Engineer: The target is a toxin, with this sequence: MGIRWTASAAKHGVDREDALNAILHQIYHVEQFDEPRVDPGTRPDLFIGPARDGLRILEVMAVITPPSDLLIFHVMEARQKILDIAERETEK

The starting antibody Fv, numbered sequentially along its heavy (HC) and light (LC) chains, is: VH: QVQLVQSGAEVKKPGASVKVSCKASGYNITSHRINWMRQAPGQGLEWMGWIIGGAGFAKYADKFQGRVTFTLDTSISTAYMELSRLRSDDTAVYYCARITRRVSGYSYWGQGTLVTVSS VL: DVVMTQSPLSLPVTLGQPASISCRSSQSLVEDDGDTDVHWYLQKPGQSPQLLIYKVSNRASGVPDRFSGSGSGTDFTLKISRVEAEDVGVYYCMQFELFPLTFGQGTKLEIK

The predicted pose of the binder on its target:
């Protein structure tokens, strides 16, 4: 199992441990999320979950390569648009 | 089909607490955030915060941090808002709402609960 | 906090005439993808708010086409092409782009 991080994952200044906490304690998980900035053949998963402080909700996007390799390329405090999408996908 | 039904009006004295319920039907209450708003008589709408997920993670507006608690009872599909140390300027109609911009332009609001705080 | 400022606050209108309500945000609300979470609600007398327009210009389900929304950045407008009696109430703009969610002060639309 490998966890890799792109430079873009650090863009919004969220500690890597907080991103991992959000994945471990996920509230929403959207498989094969349609992220327009990613190549169509490598759709990422979206995770919505808390930072370690329990005060922030984070959005984390990662490309998952089976069986368990993660490339995390996007981490930030969850945007309203992304929360809306996660809610809609969970309702399905 | 989606419906939010709130508990009835309440009259409270300053210093007391109030707990307003919001029963959801027509969907799984954990699938969407429940927002809480209030509207003082003759005034506009004010957002108090929201609660999300089965674990009940809540985010509060700074103004209410420390006085308000949101909870969820998923077994009866009901959200609660409890506001403590009431003051007369907490007199308002309190609303629960499921606000979304994606699903066919629907936004679902409870009918409102009048809370009157007077000595 | 983002302040949403509505104009006018009181809007008397003759039946059948157009109406226009302005909403201005204290800071830009445009995202990289062009979507803006600015919404318009109508609160009819004695009722809960009901959604009219979402994401600036999209009519909510069941809303007549005489209602339209426009704007970008900091300036947003709700228009009613021909006011009908059922349009009476208080109109609110609301932004859900940034925390905390904030509403305009409301515009009371009255006939005559």
């Amino acid at each position: 199992m490998g966890i890799r991080w792109t430079a873009s994952a650090a863009k919004h200044g969220v500690d890597r441990e907080d991103a991992l906490n959000a994945i471990l304690h996920q509230i929403y998980h959207v498989e094969q999320f349609d992220e327009p900035r990613v190549d169509p053949g490598t759709r990422p998963d979206l995770f919505i979950g808390p930072a370690r402080d329990g005060l922030r909700i984070l959005e984390v996007m990662a490309v998952i390569t089976p069986p368990s390799d993660l490339l995390i390329f996007h981490v930030m405090e969850a945007r309203q648009k992304i929360l809306d999408i996660a809610e809609r996908e969970t309702e399905k | 089909q989606v419906q939010l039904v709130q508990s009835g009006a309440e009259v409270k004295k300053p210093g007391a607490s109030v707990k307003v319920s919001c029963k959801a039907s027509g969907y799984n209450i954990t699938s969407h955030r429940i927002n809480w708003m209030r509207q003082a008589p003759g005034q506009g709408l004010e957002w108090m915060g929201w609660i999300i997920g089965g674990a009940g993670f809540a985010k509060y507006a700074d103004k209410f941090q420390g006085r308000v608690t949101f909870t969820l009872d998923t077994s009866i599909s009901t959200a609660y808002m409890e506001l403590s140390r009431l003051r007369s300027d907490d007199t308002a109609v309190y609303y629960c709402a499921r606000i979304t911009r994606r699903v066919s332009g629907y936004s679902y609001w409870g009918q409102g609960t009048l809370v009157t705080v007077s000595s | 906090d983002v302040v949403m400022t509505q104009s006018p606050l009181s809007l008397p209108v003759t039946l059948g005439q157009p109406a226009s309500i302005s909403c201005r945000s204290s800071q830009s609300l445009v995202e990289d993808d062009g979507d803006t979470d600015v919404h318009w609600y109508l609160q009819k007398p004695g009722q809960s708010p009901q959604l009219l327009i979402y994401k600036v210009s999209n009519r909510a389900s069941g809303v007549p086409d005489r209602f339209s929304g426009s704007g970008s950045g900091t300036d947003f407008t709700l228009k009613i092409s021909r006011v009908e009696a059922e349009d009476v109430g208080v109109y609110y703009c609301m932004q859900f782009e940034l925390f905390p969610l904030t509403f305009g002060q409301g515009t009371k639309l009255e006939i005559k």

All structures and binding outcomes here are computed predictions, not measurements.

The first design is HC S31N/R33M with LC E97H. HC Ser31 has a backbone hydrogen bond with toxin Tyr28, and LC Glu97 grazes toxin Gln80. HC Arg33 salt-bridges the toxin's Asp84 and Glu87, hydrogen-bonds its Gln80 and touches its Leu83. Do these swaps disrupt association?

Analyst: Yes, predicted association is severely disrupted, and no reliable pose emerges. Losing the arginine's network is the likeliest cause, though three residues change together.

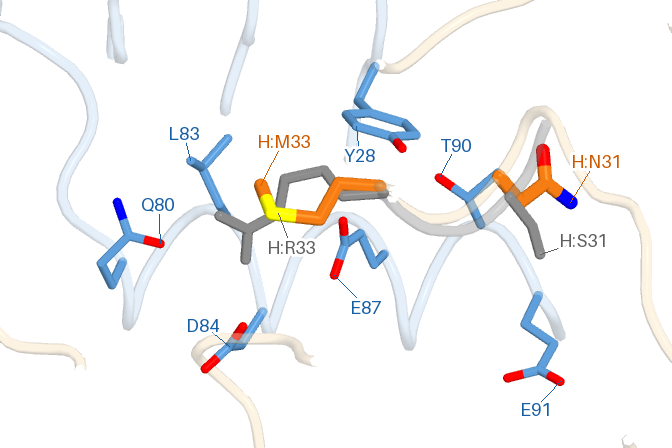
HC S31N/R33M overlaid on the reference pose near toxin Tyr28, Asp84 and Glu87, with old side chains gray, new ones orange and toxin residues blue. Here and below, any dashes link polar atoms that lie close in one sampled model; only those that persist from model to model count as bonds in the text.

Engineer: HC R33L/V103Y with LC D33F replaces that arginine, a valine resting against toxin Arg88 and an aspartate brushing toxin Lys81. What consequence does that have?

Analyst: Predicted binding becomes far weaker, with no dependable placement. Leucine cannot pair with the acidic toxin helix, which probably contributes.

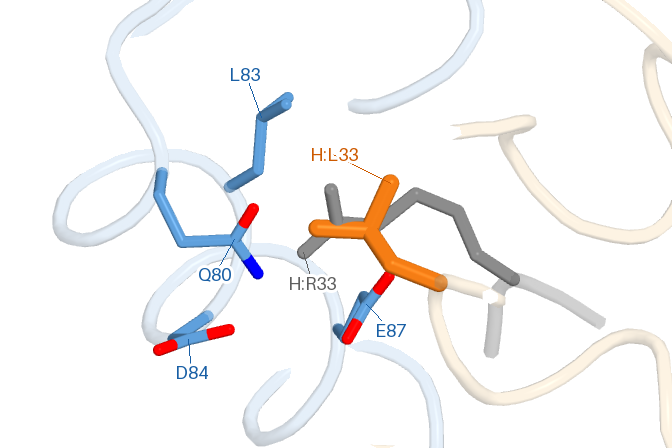
HC R33L beside toxin Gln80, Leu83, Asp84 and Glu87.

Engineer: LC E31G/D33N/T36Q changes two acids at the edge of toxin Lys81 and a threonine without lasting contact. How does it stack up against the reference?

Analyst: Behind it in predicted binding, and the pose is uncertain. The acids may supply useful attraction to the lysine despite little direct contact.

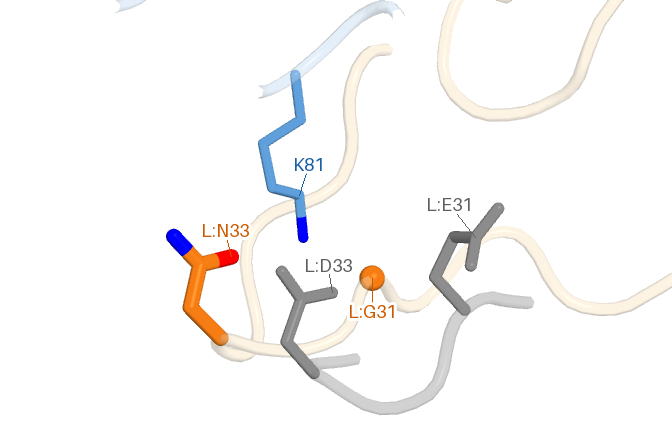
LC E31G/D33N near toxin Lys81.

Engineer: Does LC T36I, changing only that threonine, disrupt association?

Analyst: No, modelled association is essentially unaffected, so the start remains the reference. Isoleucine also stays clear of the target. Toxin Arg88 loses contact with HC Val103 and lies near the like-charged HC Arg102, at no evident cost.

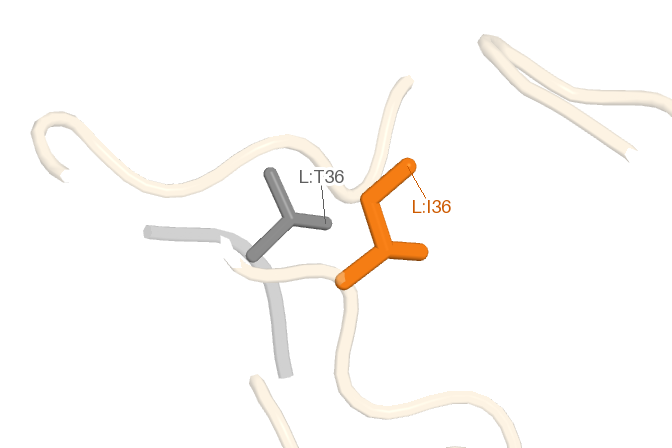
LC T36I, with no toxin residue close enough to draw.

Engineer: HC Ile52 lies against toxin Ile27 and Tyr28. What does HC I52N do to binding?

Analyst: Computed binding becomes much weaker, leaving no trustworthy pose. This lone swap suggests that the hydrophobic patch needs a nonpolar partner, which asparagine's amide cannot provide.

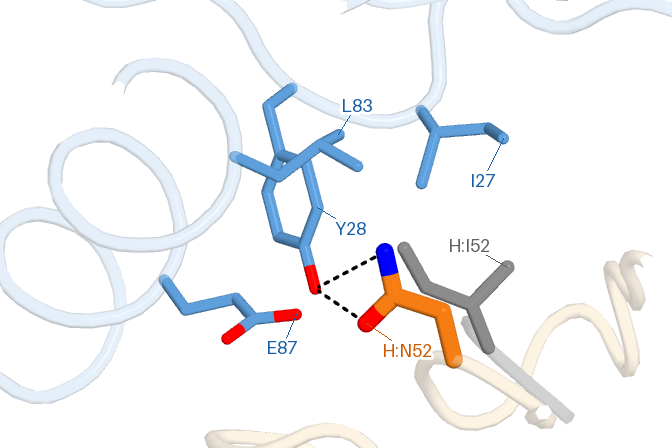
HC I52N near toxin Ile27 and Tyr28.

Engineer: HC Y27G/R33Y/F57K replaces a tyrosine skimming toxin Glu91, the salt-bridging arginine, and a ring covering toxin Ile27, Pro50, Gly54 and Ile57. How does it compare with the reference?

Analyst: Far behind in predicted binding, with no settled pose. It plausibly sacrifices both charge pairing and hydrophobic burial, but their shares cannot be separated.

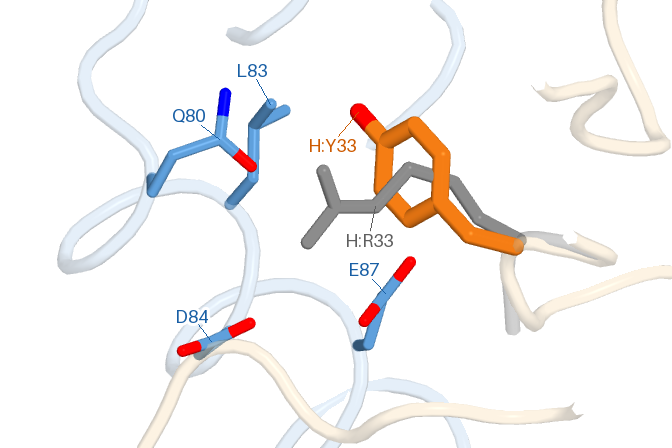
HC R33Y overlaid on the reference pose beside toxin Gln80, Asp84 and Glu87.

Engineer: LC Phe99 leans on toxin Gln80. Does LC F99Y disrupt association?

Analyst: No, association is predicted to improve, and this becomes the reference. Tyrosine keeps the packing and adds a hydrogen bond to that glutamine, so its hydroxyl probably explains the gain. HC Phe57 also picks up toxin Arg56.

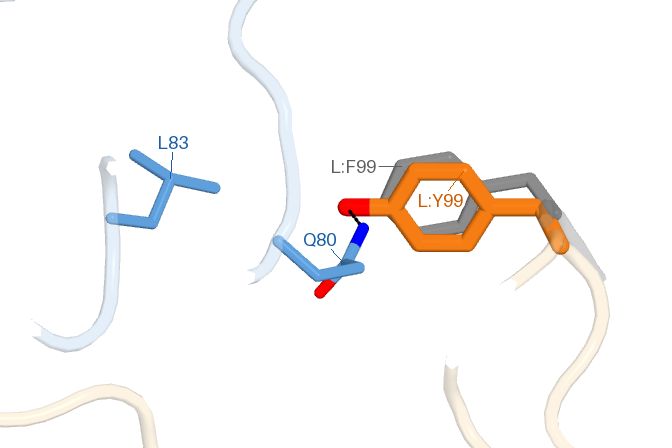
LC F99Y beside toxin Gln80 and Leu83.

Engineer: What consequence does LC E31D have, shortening an acid that just reaches toxin Lys81?

Analyst: Practically none for predicted binding, so the swap is not kept. Aspartate preserves both the charge and the marginal contact.

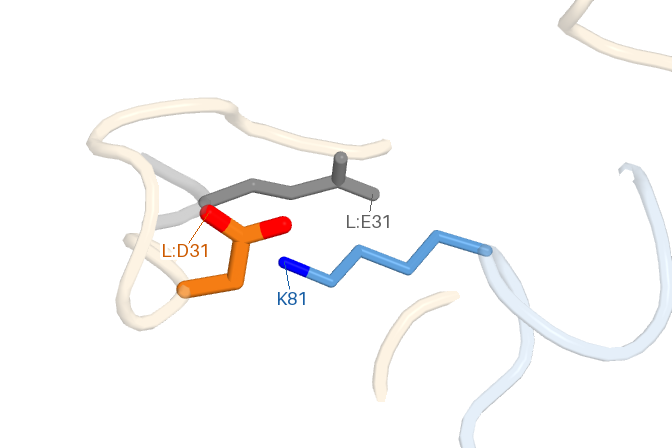
LC E31D near toxin Lys81.

Engineer: HC S31K/R33G/I52L alters two residues contacting toxin Tyr28, plus the arginine bridging toxin Asp84 and Glu87. Where does this design stand?

Analyst: Far behind the reference in computed binding, without a credible pose. Glycine removes the arginine's entire side chain, a likely cause that leaves the other swaps hard to judge.

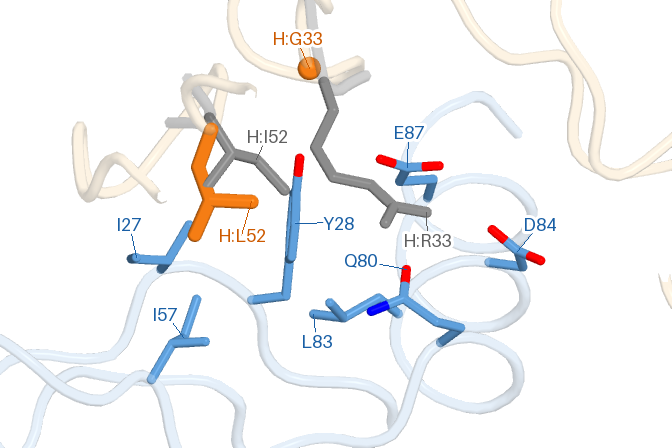
HC R33G/I52L overlaid on the reference pose near toxin Tyr28, Asp84 and Glu87.

Engineer: LC Tyr99 both packs against and hydrogen-bonds toxin Gln80. Does LC Y99R disrupt association?

Analyst: Yes, predicted association falls sharply, and the new contacts are uncertain. Since phenylalanine and tyrosine both fare better, this spot seems to prefer an aromatic ring to a flexible cation.

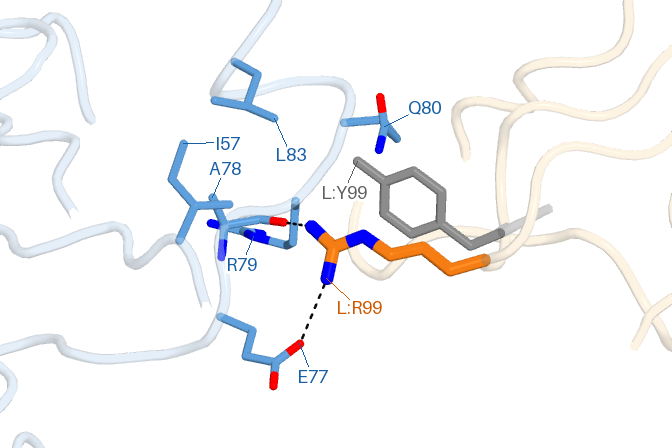
LC Y99R near toxin Glu77, Arg79 and Gln80.

Engineer: LC Phe96 only grazes toxin Gln80 in the reference. What follows from LC F96R?

Analyst: Predicted binding becomes stronger, and the swap joins LC F99Y in the reference. Arginine packs against toxin Gln80, hydrogen-bonds it and salt-bridges toxin Asp84. Its reach and charge probably suit this polar helix face, though heavy-chain packing also shifts, with HC Ile99 meeting toxin Asp84.

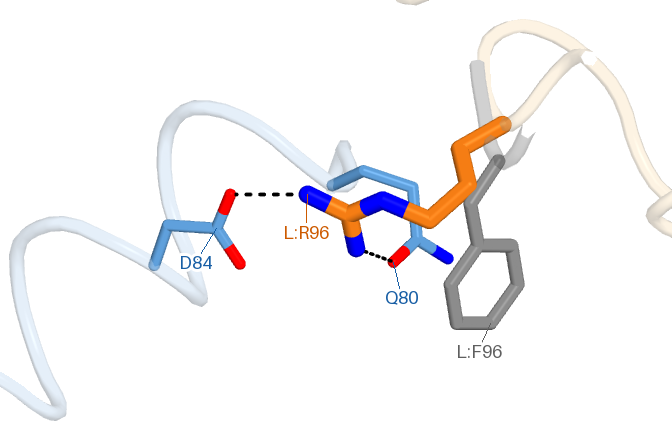
LC F96R beside toxin Gln80 and Asp84.

Engineer: HC S31R/R98Y with LC R96Y replaces that new arginine, a serine contacting toxin Tyr28 and Glu91, and HC Arg98, which salt-bridges the same glutamate. How does it stack up?

Analyst: Behind the reference in modelled binding. HC Arg31 hydrogen-bonds toxin Thr90's backbone, HC Tyr98 has no stable partner, and LC Tyr96 hydrogen-bonds toxin Asp84. Two lost salt bridges may outweigh the gains, which include one between LC Glu31 and toxin Lys81.

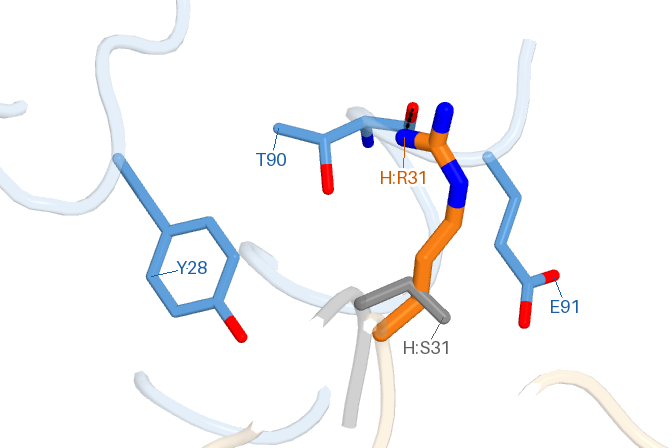
HC S31R near toxin Tyr28, Thr90 and Glu91.

Engineer: Does LC R96L alone, replacing the arginine on toxin Gln80 and Asp84, disrupt association?

Analyst: Yes, predicted association is heavily disrupted. Leucine scarcely reaches the glutamine and forms neither polar bond, supporting the idea that those bonds give arginine its advantage. HC Arg101 settles against both toxin residues, apparently without compensating.

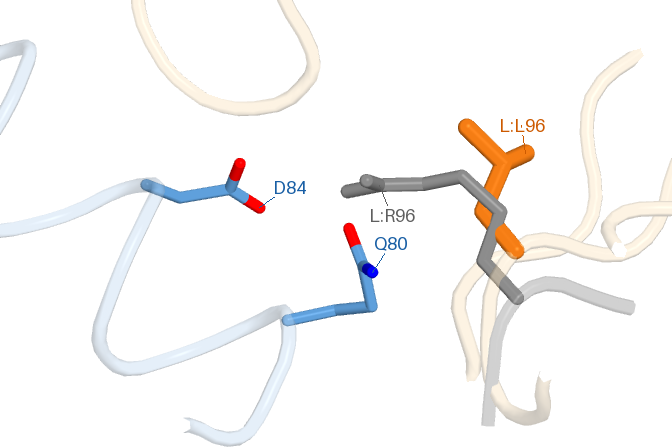
LC R96L beside toxin Gln80 and Asp84.

Engineer: HC R33V/W50V with LC L101Y changes the arginine on the acidic helix, a tryptophan against toxin Ile57 and a leucine brushing toxin Gln80. What happens to binding?

Analyst: It is expected to become far weaker, and no clear pose forms. The small valines probably forfeit salt bridges and packing, while the tyrosine's effect is unknown.

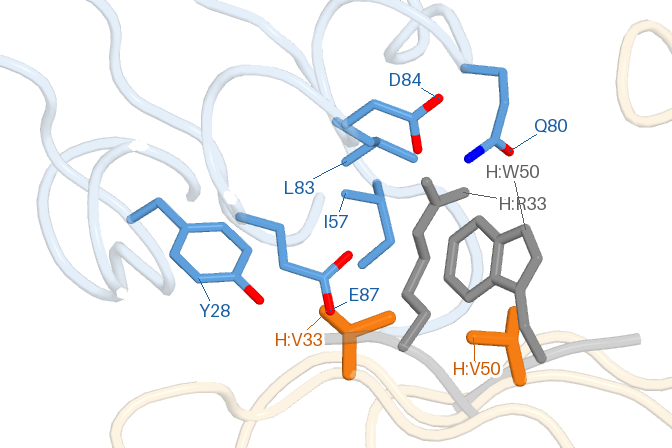
HC R33V/W50V near toxin Ile57, Asp84 and Glu87.

Engineer: HC Y27F/F57P/R98D alters the ring on the hydrophobic patch, plus the tyrosine grazing and the arginine pairing with toxin Glu91. How does it compare?

Analyst: Far behind the reference in predicted binding. HC Pro57 retains only toxin Ile27 and Ile57, HC Phe27 and Asp98 make no lasting contact, and backbone bonds to toxin Tyr28 disappear. Reduced burial and the charge reversal could both contribute.

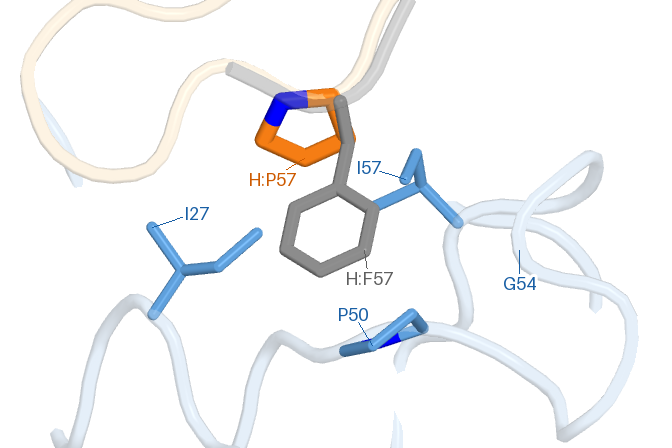
HC F57P beside toxin Ile27, Pro50, Gly54 and Ile57.

Engineer: HC H32Y/A55S/T100S changes a histidine lying against toxin Glu87 and Glu91, and two residues without consistent contacts. Does it disrupt association?

Analyst: No, predicted association is promoted, and all three swaps are kept. HC Tyr32 preserves the packing and hydrogen-bonds toxin Glu91, HC Ser55 touches toxin Ile27, and HC Ser100 makes a backbone hydrogen bond with toxin Arg88. LC Glu31 also pairs with toxin Lys81. Together these may outweigh lost backbone bonds to toxin Tyr28, but no single swap can take the credit.

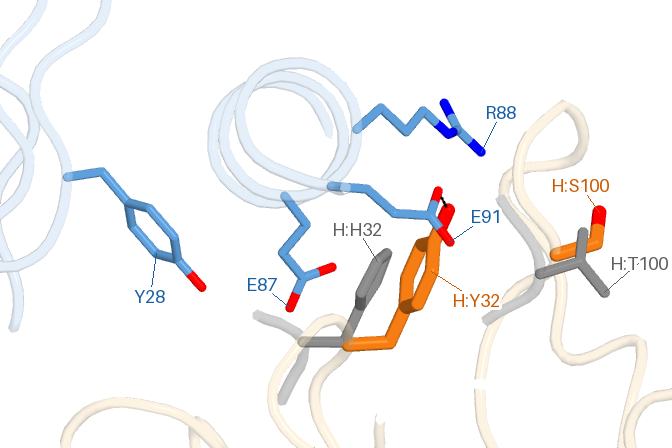
HC H32Y/T100S near toxin Glu87, Arg88 and Glu91.

Engineer: Which design is best overall?

Analyst: HC H32Y/A55S/T100S with LC F96R/F99Y, predicted to bind far better than the start: VH: QVQLVQSGAEVKKPGASVKVSCKASGYNITSYRINWMRQAPGQGLEWMGWIIGGSGFAKYADKFQGRVTFTLDTSISTAYMELSRLRSDDTAVYYCARISRRVSGYSYWGQGTLVTVSS VL: DVVMTQSPLSLPVTLGQPASISCRSSQSLVEDDGDTDVHWYLQKPGQSPQLLIYKVSNRASGVPDRFSGSGSGTDFTLKISRVEAEDVGVYYCMQRELYPLTFGQGTKLEIK

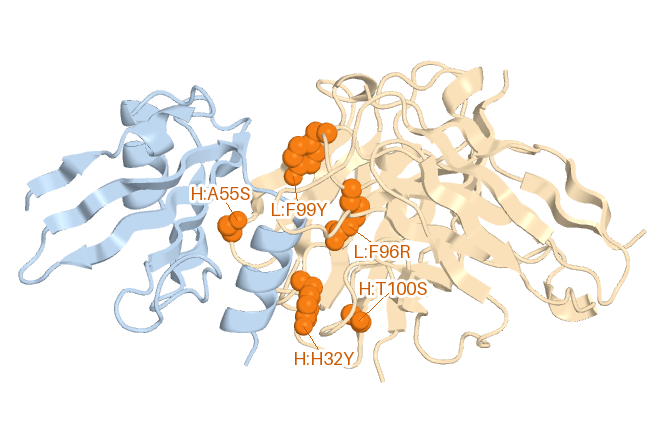
The final complex, with the toxin pale blue, the binder pale orange and side chains differing from the start as orange spheres.

Engineer: What does this target want from a binder?

Analyst: The predictions favor arginines at HC 33 and LC 96, facing the toxin helix that carries Gln80, Asp84 and Glu87, and tyrosine at LC 99 to pack against and bond that glutamine. They favor hydrophobic cover from HC Ile52, and probably HC Trp50 and Phe57, over toxin Ile27, Tyr28 and Ile57. HC Tyr32, Ser55 and Ser100 help as a group, and acids at LC 31 and 33 appear to suit toxin Lys81.

Single swaps argue against asparagine at HC 52, leucine at LC 96 and arginine at LC 99, so positive charge needs careful placement. Replacing HC Arg33 is also best avoided: it never changes alone, but every design lacking it is predicted to bind far worse.